# Tuning an antibody against a Globicatella DUF2922 protein

A phenylalanine sits in a loop of the DUF2922 domain-containing protein from Globicatella, with an isoleucine on one side and a valine and two aspartates on the other. This greasy-then-acidic stretch, with a nearby helix and strands, forms the site for a designed antibody Fv. Every structure and binding effect described here is predicted by computer, and none has been measured at the bench.

Target sequence: MAEVTTTNLELQIKNAAGKAKVVRVPEPSLGLDRVTTEKAAQDLIEANIFVDDSGDPYVTNVGARYVKRTVDEIYNVENEPAV

Starting antibody: VH: QVQLQESGPGLVKPSETLSLTCTVSGGSGSISYFALGWIRQPPGKGLEWIGSIFFNGITYYNPSLKSRVTISVDTSKNQFSLKMNSMTAADTAVYYCARDGGIILNGLILYPDQGIRYWGQGTLVTVSS VL: QSALTQPPSVSGAPGQRVAISCTGSSANIEGGNDVHWYQQLPRTAPKLLIYGSSYRASGVPDRFSGSQSGTSASLVITGLQPEDEADYFCQSFDERTYALVFGTGTKVTVL

Structure prediction before any mutation:
């Protein structure tokens, strides 16, 4: 079975209620630095794009990280050849 | 208050092209940050995502439908459209437009945890001779 | 592209607790992508119930709750009411195909 790997950039933010939120960026450019990622999160906070929704706004820029996930599947009956 | 409204014909002949339009109205004008999508539901069956578009024209399609689907946006009218070629009876469904979960900001596509908050009422499209 | 797996139906008497599972894969739920839940009453559009796996949408009674662990998510309805009889769908993002993916749907019947 072949391994499957995905990479996401996660922007870590808190809302006005102090709850941690993760905003995902799929297929991110690799090697982004703090200046770039901090600006992306800050722009999201300052845009206040959820103004029409009844949720808590994003207010705190906490951090950013790359998250790489690799799955080496041992078995999955739905991927097995029909017998 | 954000509102979405589908428009288009309710009947399409086999092999012809479906053309639907969704008009977005209301709200504070922040809609241009959000992805707008098409989702369908055959009678008595589940929901199938067709595709989504951002106001800068970037589109994502369901791979199983991509060969016959085109989604476009008219930013001056807050409208987006679905065209689906080669319709068959299997394409009979209620078609919804929706503000889906993706956003675009400064050219960056982001996926916050907000879900699909706004749906149109849906329009039934029947494919019949 | 595979749908998320839900039981086809669950049932309960008024006042009882029912739970609906939503099972995915490493490309969606296990990968840390959120799960959202929708209620669909007959002949109506789906309505957001739970977003971000556990947050109730505006106006949703607190007898609805959601959770997520591993490749699975769950919607729980406590104090079941006749008006809860509906179809329920989970939804996530599939990072392998960059697609929105819905669950197969669960009919809740109130006995």
């Amino acid at each position: 079975m072949a391994e499957v790997t995905t990479t996401n950039l996660e922007l870590q933010i808190k809302n006005a209620a102090g709850k941690a939120k993760v905003v995902r960026v799929p297929e991110p450019s690799l090697g982004l630095d703090r200046v770039t990622t901090e600006k992306a999160a800050q722009d999201l906070i300052e845009a206040n794009i959820f103004v029409d929704d009844s949720g808590d706004p994003y207010v705190t820029n906490v951090g950013a990280r790359y998250v790489k996930r690799t799955v080496d599947e041992i078995y999955n009956v739905e991927n097995e050849p029909a017998v | 208050q954000v509102q979405l409204q589908e428009s288009g014909p309710g009947l399409v002949k086999p092999s012809e092209t479906l053309s639907l339009t969704c008009t977005v109205s209301g709200g504070s004008g922040s809609i241009s940050y959000f992805a707008l999508g098409w989702i369908r539901q055959p009678p008595g069956k589940g929901l199938e995502w067709i595709g989504s578009i951002f106001f800068n024209g970037i589109t994502y399609y369901n791979p199983s439908l991509k060969s016959r689907v085109t989604i476009s946006v008219d930013t001056s009218k807050n409208q987006f459209s679905l065209k689906m070629n080669s319709m068959t009876a299997a394409d009979t469904a209620v078609y919804y437009c929706a503000r889906d979960g993706g956003i675009i900001l400064n050219g960056l596509i982001l996926y916050p945890d907000q879900g699909i908050r706004y749906w149109g009422q849906g329009t039934l499209v029947t494919v019949s001779s | 592209q595979s749908a998320l797996t839900q039981p086809p139906s669950v049932s309960g008497a008024p006042g009882q607790r029912v739970a609906i599972s939503c099972t995915g894969s490493s490309a969606n739920i296990e990968g840390g992508n959120d799960v959202h839940w929708y209620q669909q009453l007959p002949r109506t559009a789906p309505k957001l119930l739970i977003y971000g796996s556990s947050y109730r949408a505006s106006g949703v009674p607190d007898r609805f709750s959601g959770s997520q662990s591993g490749t699975s998510a769950s919607l729980v309805i406590t104090g079941l009411q006749p008006e809860d009889e509906a179809d329920y769908f989970c939804q996530s993002f599939d990072e392998r195909t960059y697609a929105l993916v819905f669950g197969t749907g669960t009919k809740v019947t109130v006995l």

Numbering runs sequentially along each chain, without an antibody numbering scheme. Antibody residues are marked heavy or light, and all others, like that phenylalanine, F50, are the target's. Each variant is made from the current lead, the best design so far.

## Light E95Q

What happens when a CDR-L3 glutamate becomes its neutral amide?

Result: The predicted effect is positive, and this variant becomes the current lead. Both side chains hydrogen-bond to the target's N8, a partner that needs no charge. Elsewhere, light Y55 gains a hydrogen bond to the A20 backbone. That may help, but the unchanged local contact doesn't explain the gain.

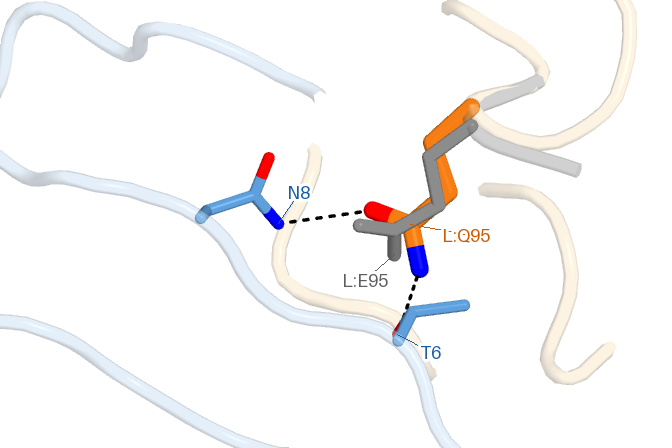
Light E95Q with T6 and N8, showing the old side chain in gray, the new one in orange and target residues in blue. Only one of the repeated predictions is pictured each time, with dashes for its possible hydrogen bonds; the text counts only contacts that most of the models share.

## Heavy P112A

Can alanine stand in for a CDR-H3 proline?

Result: The modelled interaction gets much weaker. Proline rests against V23, F50 and Y58, whereas alanine only grazes V23 and R24. The light chain picks up contacts, but heavy V2 and heavy S28 let go of D52. The ring probably both fills hydrophobic space and holds the loop in shape.

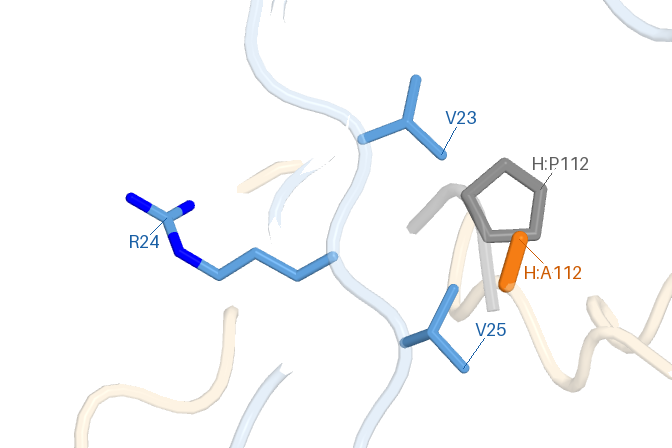
Heavy P112A with target V23, R24 and V25, the old binder overlaid on the new pose.

## Heavy R99S

What if the arginine at the base of CDR-H3 shrinks to serine?

Result: The predicted effect is strongly negative. Arginine forms a salt bridge with D53, while serine makes no lasting contact. Light S58 now reaches D53, but heavy V2 and heavy S28 lose D52, suggesting that the long, positive side chain anchors the acidic loop.

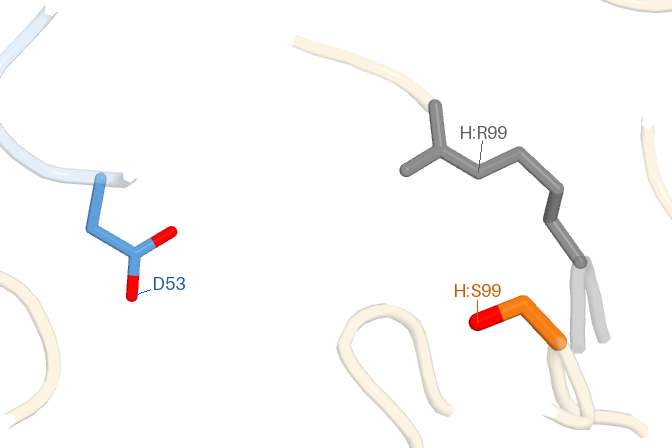
Heavy R99S with target D53.

## Heavy L105Y

How does tyrosine compare with leucine midway along CDR-H3?

Result: It leaves the modelled interaction far weaker. Leucine lies against the helix at D43, L44 and A47, and with tyrosine the antibody cannot be placed reliably. The bigger, flatter ring may not fit this surface.

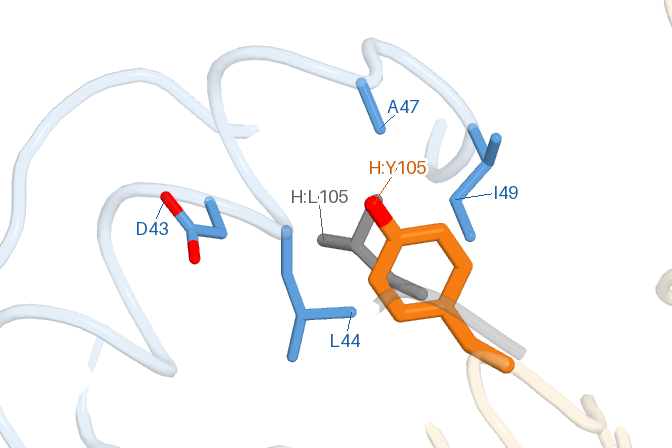
Heavy L105Y with target D43, L44, A47 and I49.

## Heavy L110H

Does histidine suit another leucine position in CDR-H3?

Result: The predicted effect is large and negative. Leucine nestles against V23 and L44, spanning strand and helix, whereas the variant has no dependable binding arrangement. A polar ring is probably a poor match for those hydrocarbon side chains.

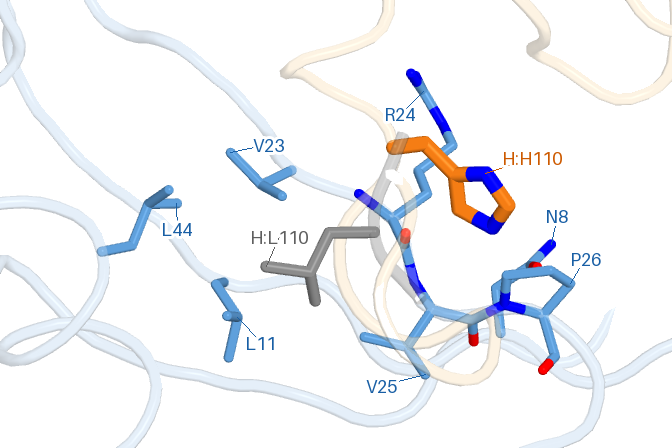
Heavy L110H overlaid on the earlier design's pose, with target residues including V23, V25 and L44.

## Heavy Q114E

What does a negative charge do late in CDR-H3?

Result: The modelled interaction gets stronger, and the mutation joins light E95Q in the current lead. Glutamate keeps glutamine's packing against F50 and hydrogen bond to Y58, and adds a salt bridge with K21. Matching that lysine's charge with almost no change of shape seems to outweigh the losses: heavy R117 leaves D53, and light Q95 drops its hydrogen bond to N8.

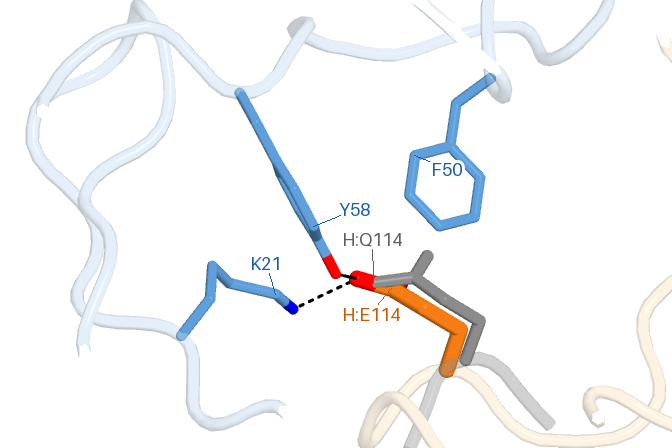
Heavy Q114E with target K21, F50 and Y58.

## Heavy I109P

How does CDR-H3 respond to an extra proline?

Result: The predicted effect is negative. Both isoleucine and proline merely brush the target around V25 and P26, but the antibody shifts. Heavy L108, heavy P112 and light N33 gain contacts, while heavy S30 loses hydrogen bonds to I49 and D52, and heavy F34 comes off F50. Proline's constrained backbone may reshape the loop at CDR-H1's expense.

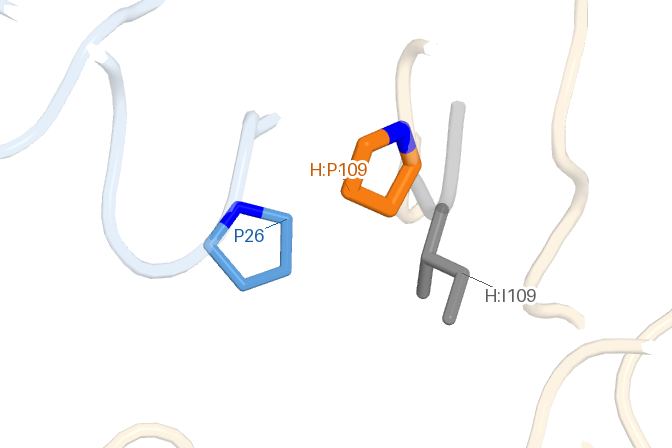
Heavy I109P with target P26.

## Heavy G27D

What follows when a CDR-H1 glycine becomes aspartate?

Result: The modelled interaction is about the same, and the current lead stays. Glycine makes only glancing contact with D52, and aspartate puts a like charge nearby. Water may screen the expected repulsion.

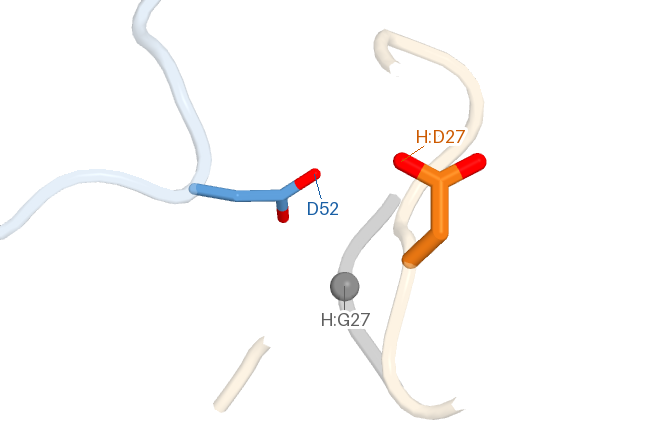
Heavy G27D with target D52.

## Heavy S28I

What about isoleucine at the next CDR-H1 position?

Result: The predicted effect is neutral, so the mutation is not kept. Serine hydrogen-bonds to D52 through both side chain and backbone. Isoleucine retains only the backbone bond, and heavy Y111 slips off P26. The hydroxyl appears dispensable.

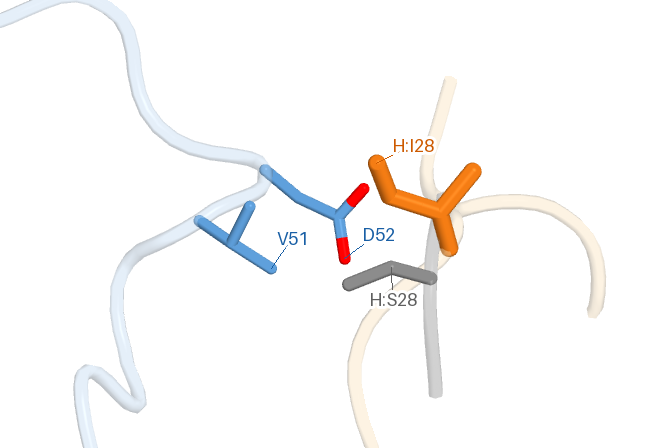
Heavy S28I with target V51 and D52.

## Light A57P

How does proline fare in CDR-L2?

Result: Little changes in the modelled interaction, and alanine stays. Neither residue holds a contact with the target. Elsewhere, heavy D113 loses its salt bridge with K21 at no evident cost.

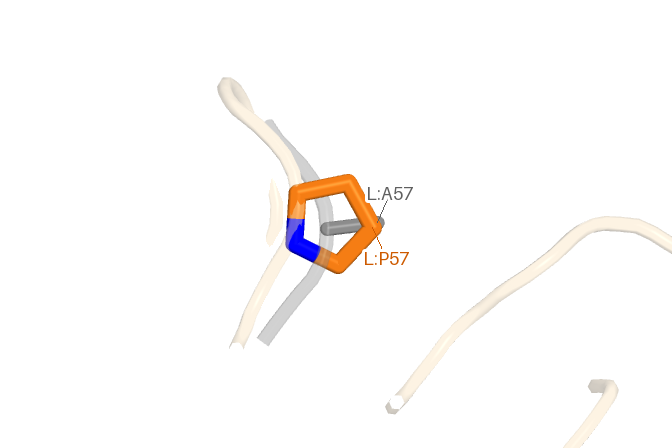
Light A57P, with no target residue near enough to draw.

## Light E30G

What comes of removing a CDR-L1 glutamate's side chain?

Result: The predicted effect is negligible, leaving the current lead in place. Either residue only skims R69 and V71. Light S26 gains packing with V4 and V71, and light Y98 bonds to the P26 backbone, without net benefit.

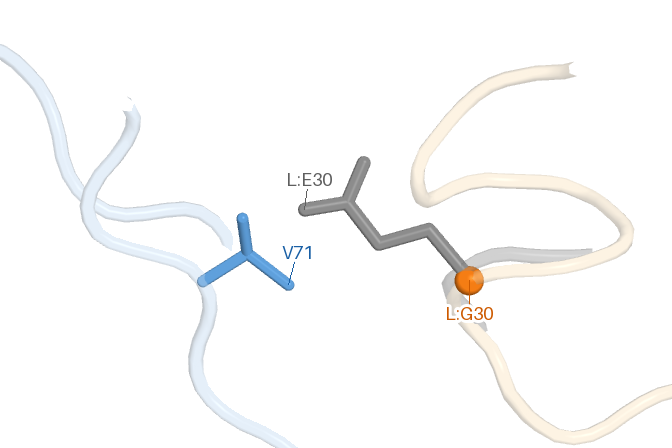
Light E30G with target V71.

## Heavy S28K

Does a positive charge in CDR-H1 make a difference?

Result: The modelled interaction holds steady, and serine is retained. Lysine gives up the side-chain hydrogen bond to D52, keeps the backbone one and leans on V51, but forms no salt bridge. Heavy G29 and heavy S30 add backbone bonds to D52. As with isoleucine, the backbone may matter more than the side chain.

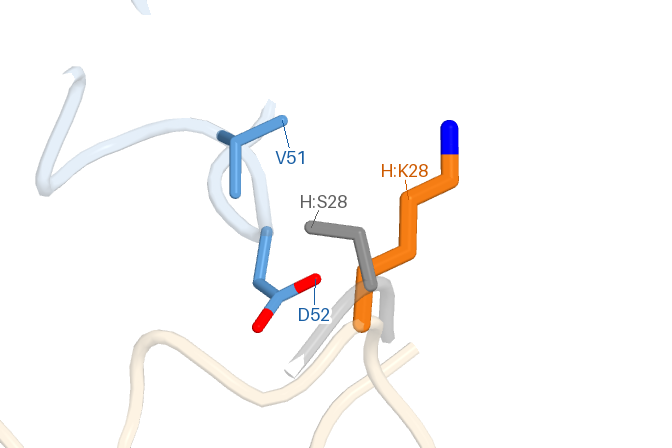
Heavy S28K with target V51 and D52.

## Heavy D113S

What if serine replaces an aspartate late in CDR-H3?

Result: The predicted effect is roughly neutral, and the mutation is set aside. Aspartate makes a salt bridge with K21 and hydrogen-bonds to the V22 backbone, while serine hardly reaches V22 and R24. Neighbouring heavy E114 may satisfy K21, and a new hydrogen bond from light N33 to R24 may also compensate.

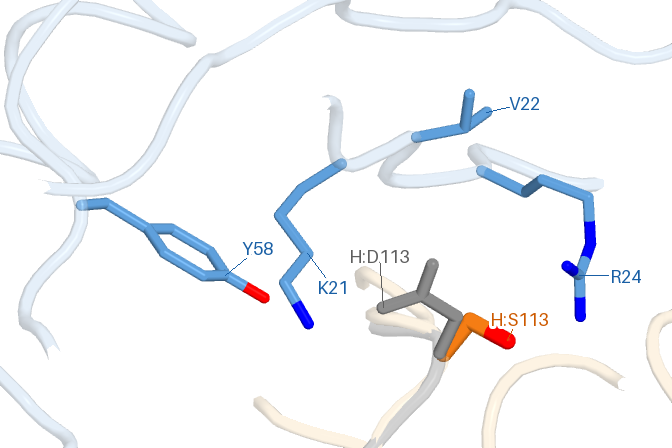
Heavy D113S with target K21, V22, R24 and Y58.

## Light S26E

How does CDR-L1 take an added acid?

Result: The modelled interaction is essentially unchanged, as is the current lead. Serine sits at the fringe of T6, whereas the longer glutamate lies against V71. That peripheral contact seems to add little.

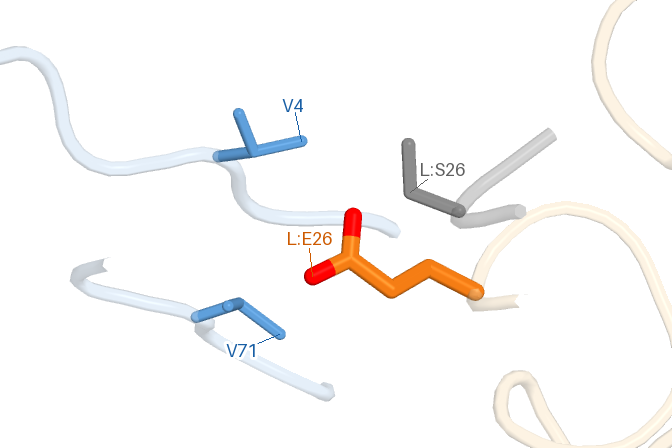
Light S26E with target V4 and V71.

## Heavy L110K

Can lysine's long side chain take this CDR-H3 leucine's place?

Result: The predicted effect is sharply negative. Leucine's fit against V23 and L44 gives way to an uncertain placement of the antibody. Together with the histidine variant, this suggests that the patch disfavors polar or charged groups.

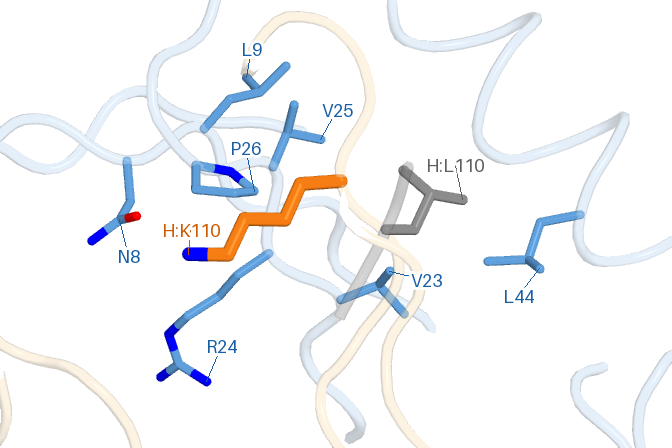
Heavy L110K overlaid on the earlier design's pose, with target residues including V23, V25 and L44.

## Heavy I103E

What does glutamate do early in CDR-H3?

Result: The modelled interaction becomes much weaker. Isoleucine presses against I49, and the variant yields no trustworthy pose. Burying a charge against that nonpolar side chain is probably costly.

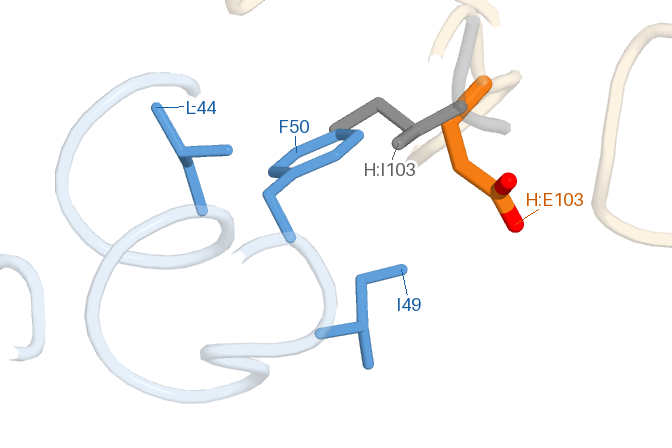
Heavy I103E with target L44, I49 and F50.

## The final design

The best design carries light E95Q and heavy Q114E. Its modelled interaction is much stronger than the starting antibody's, although confidence in the predicted interface is only moderate.

Final antibody: VH: QVQLQESGPGLVKPSETLSLTCTVSGGSGSISYFALGWIRQPPGKGLEWIGSIFFNGITYYNPSLKSRVTISVDTSKNQFSLKMNSMTAADTAVYYCARDGGIILNGLILYPDEGIRYWGQGTLVTVSS VL: QSALTQPPSVSGAPGQRVAISCTGSSANIEGGNDVHWYQQLPRTAPKLLIYGSSYRASGVPDRFSGSQSGTSASLVITGLQPEDEADYFCQSFDQRTYALVFGTGTKVTVL

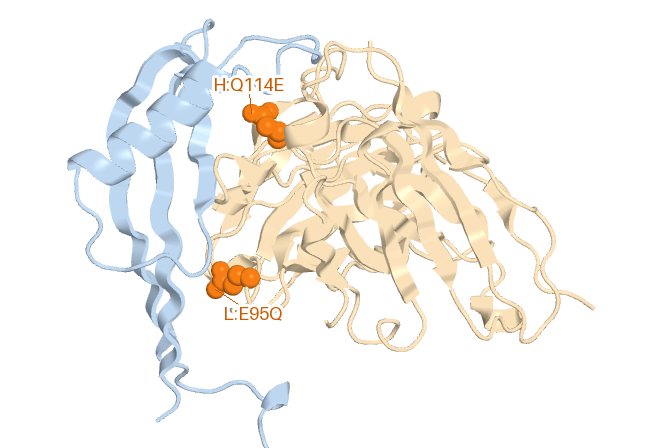
The whole final complex, with the target pale blue, the antibody pale orange and the side chains of light E95Q and heavy Q114E as orange spheres.

## What this target wants

The predictions favor a hydrophobic CDR-H3 core: heavy I103 against I49, heavy L105 against the helix, heavy L110 across V23 and L44, and heavy P112 against F50. Around it they favor complementary charges, with heavy R99 facing D53 and heavy E114 facing K21. Glutamine is preferred to glutamate at light 95, for unclear reasons.

Heavy 27, 28 and 113 and light 26, 30 and 57 tolerate the mutations tried, and extra contacts there bring no predicted gain. The changes to avoid are polar or charged groups in the core, tyrosine at heavy 105, trimming heavy R99 or heavy P112, and proline at heavy 109.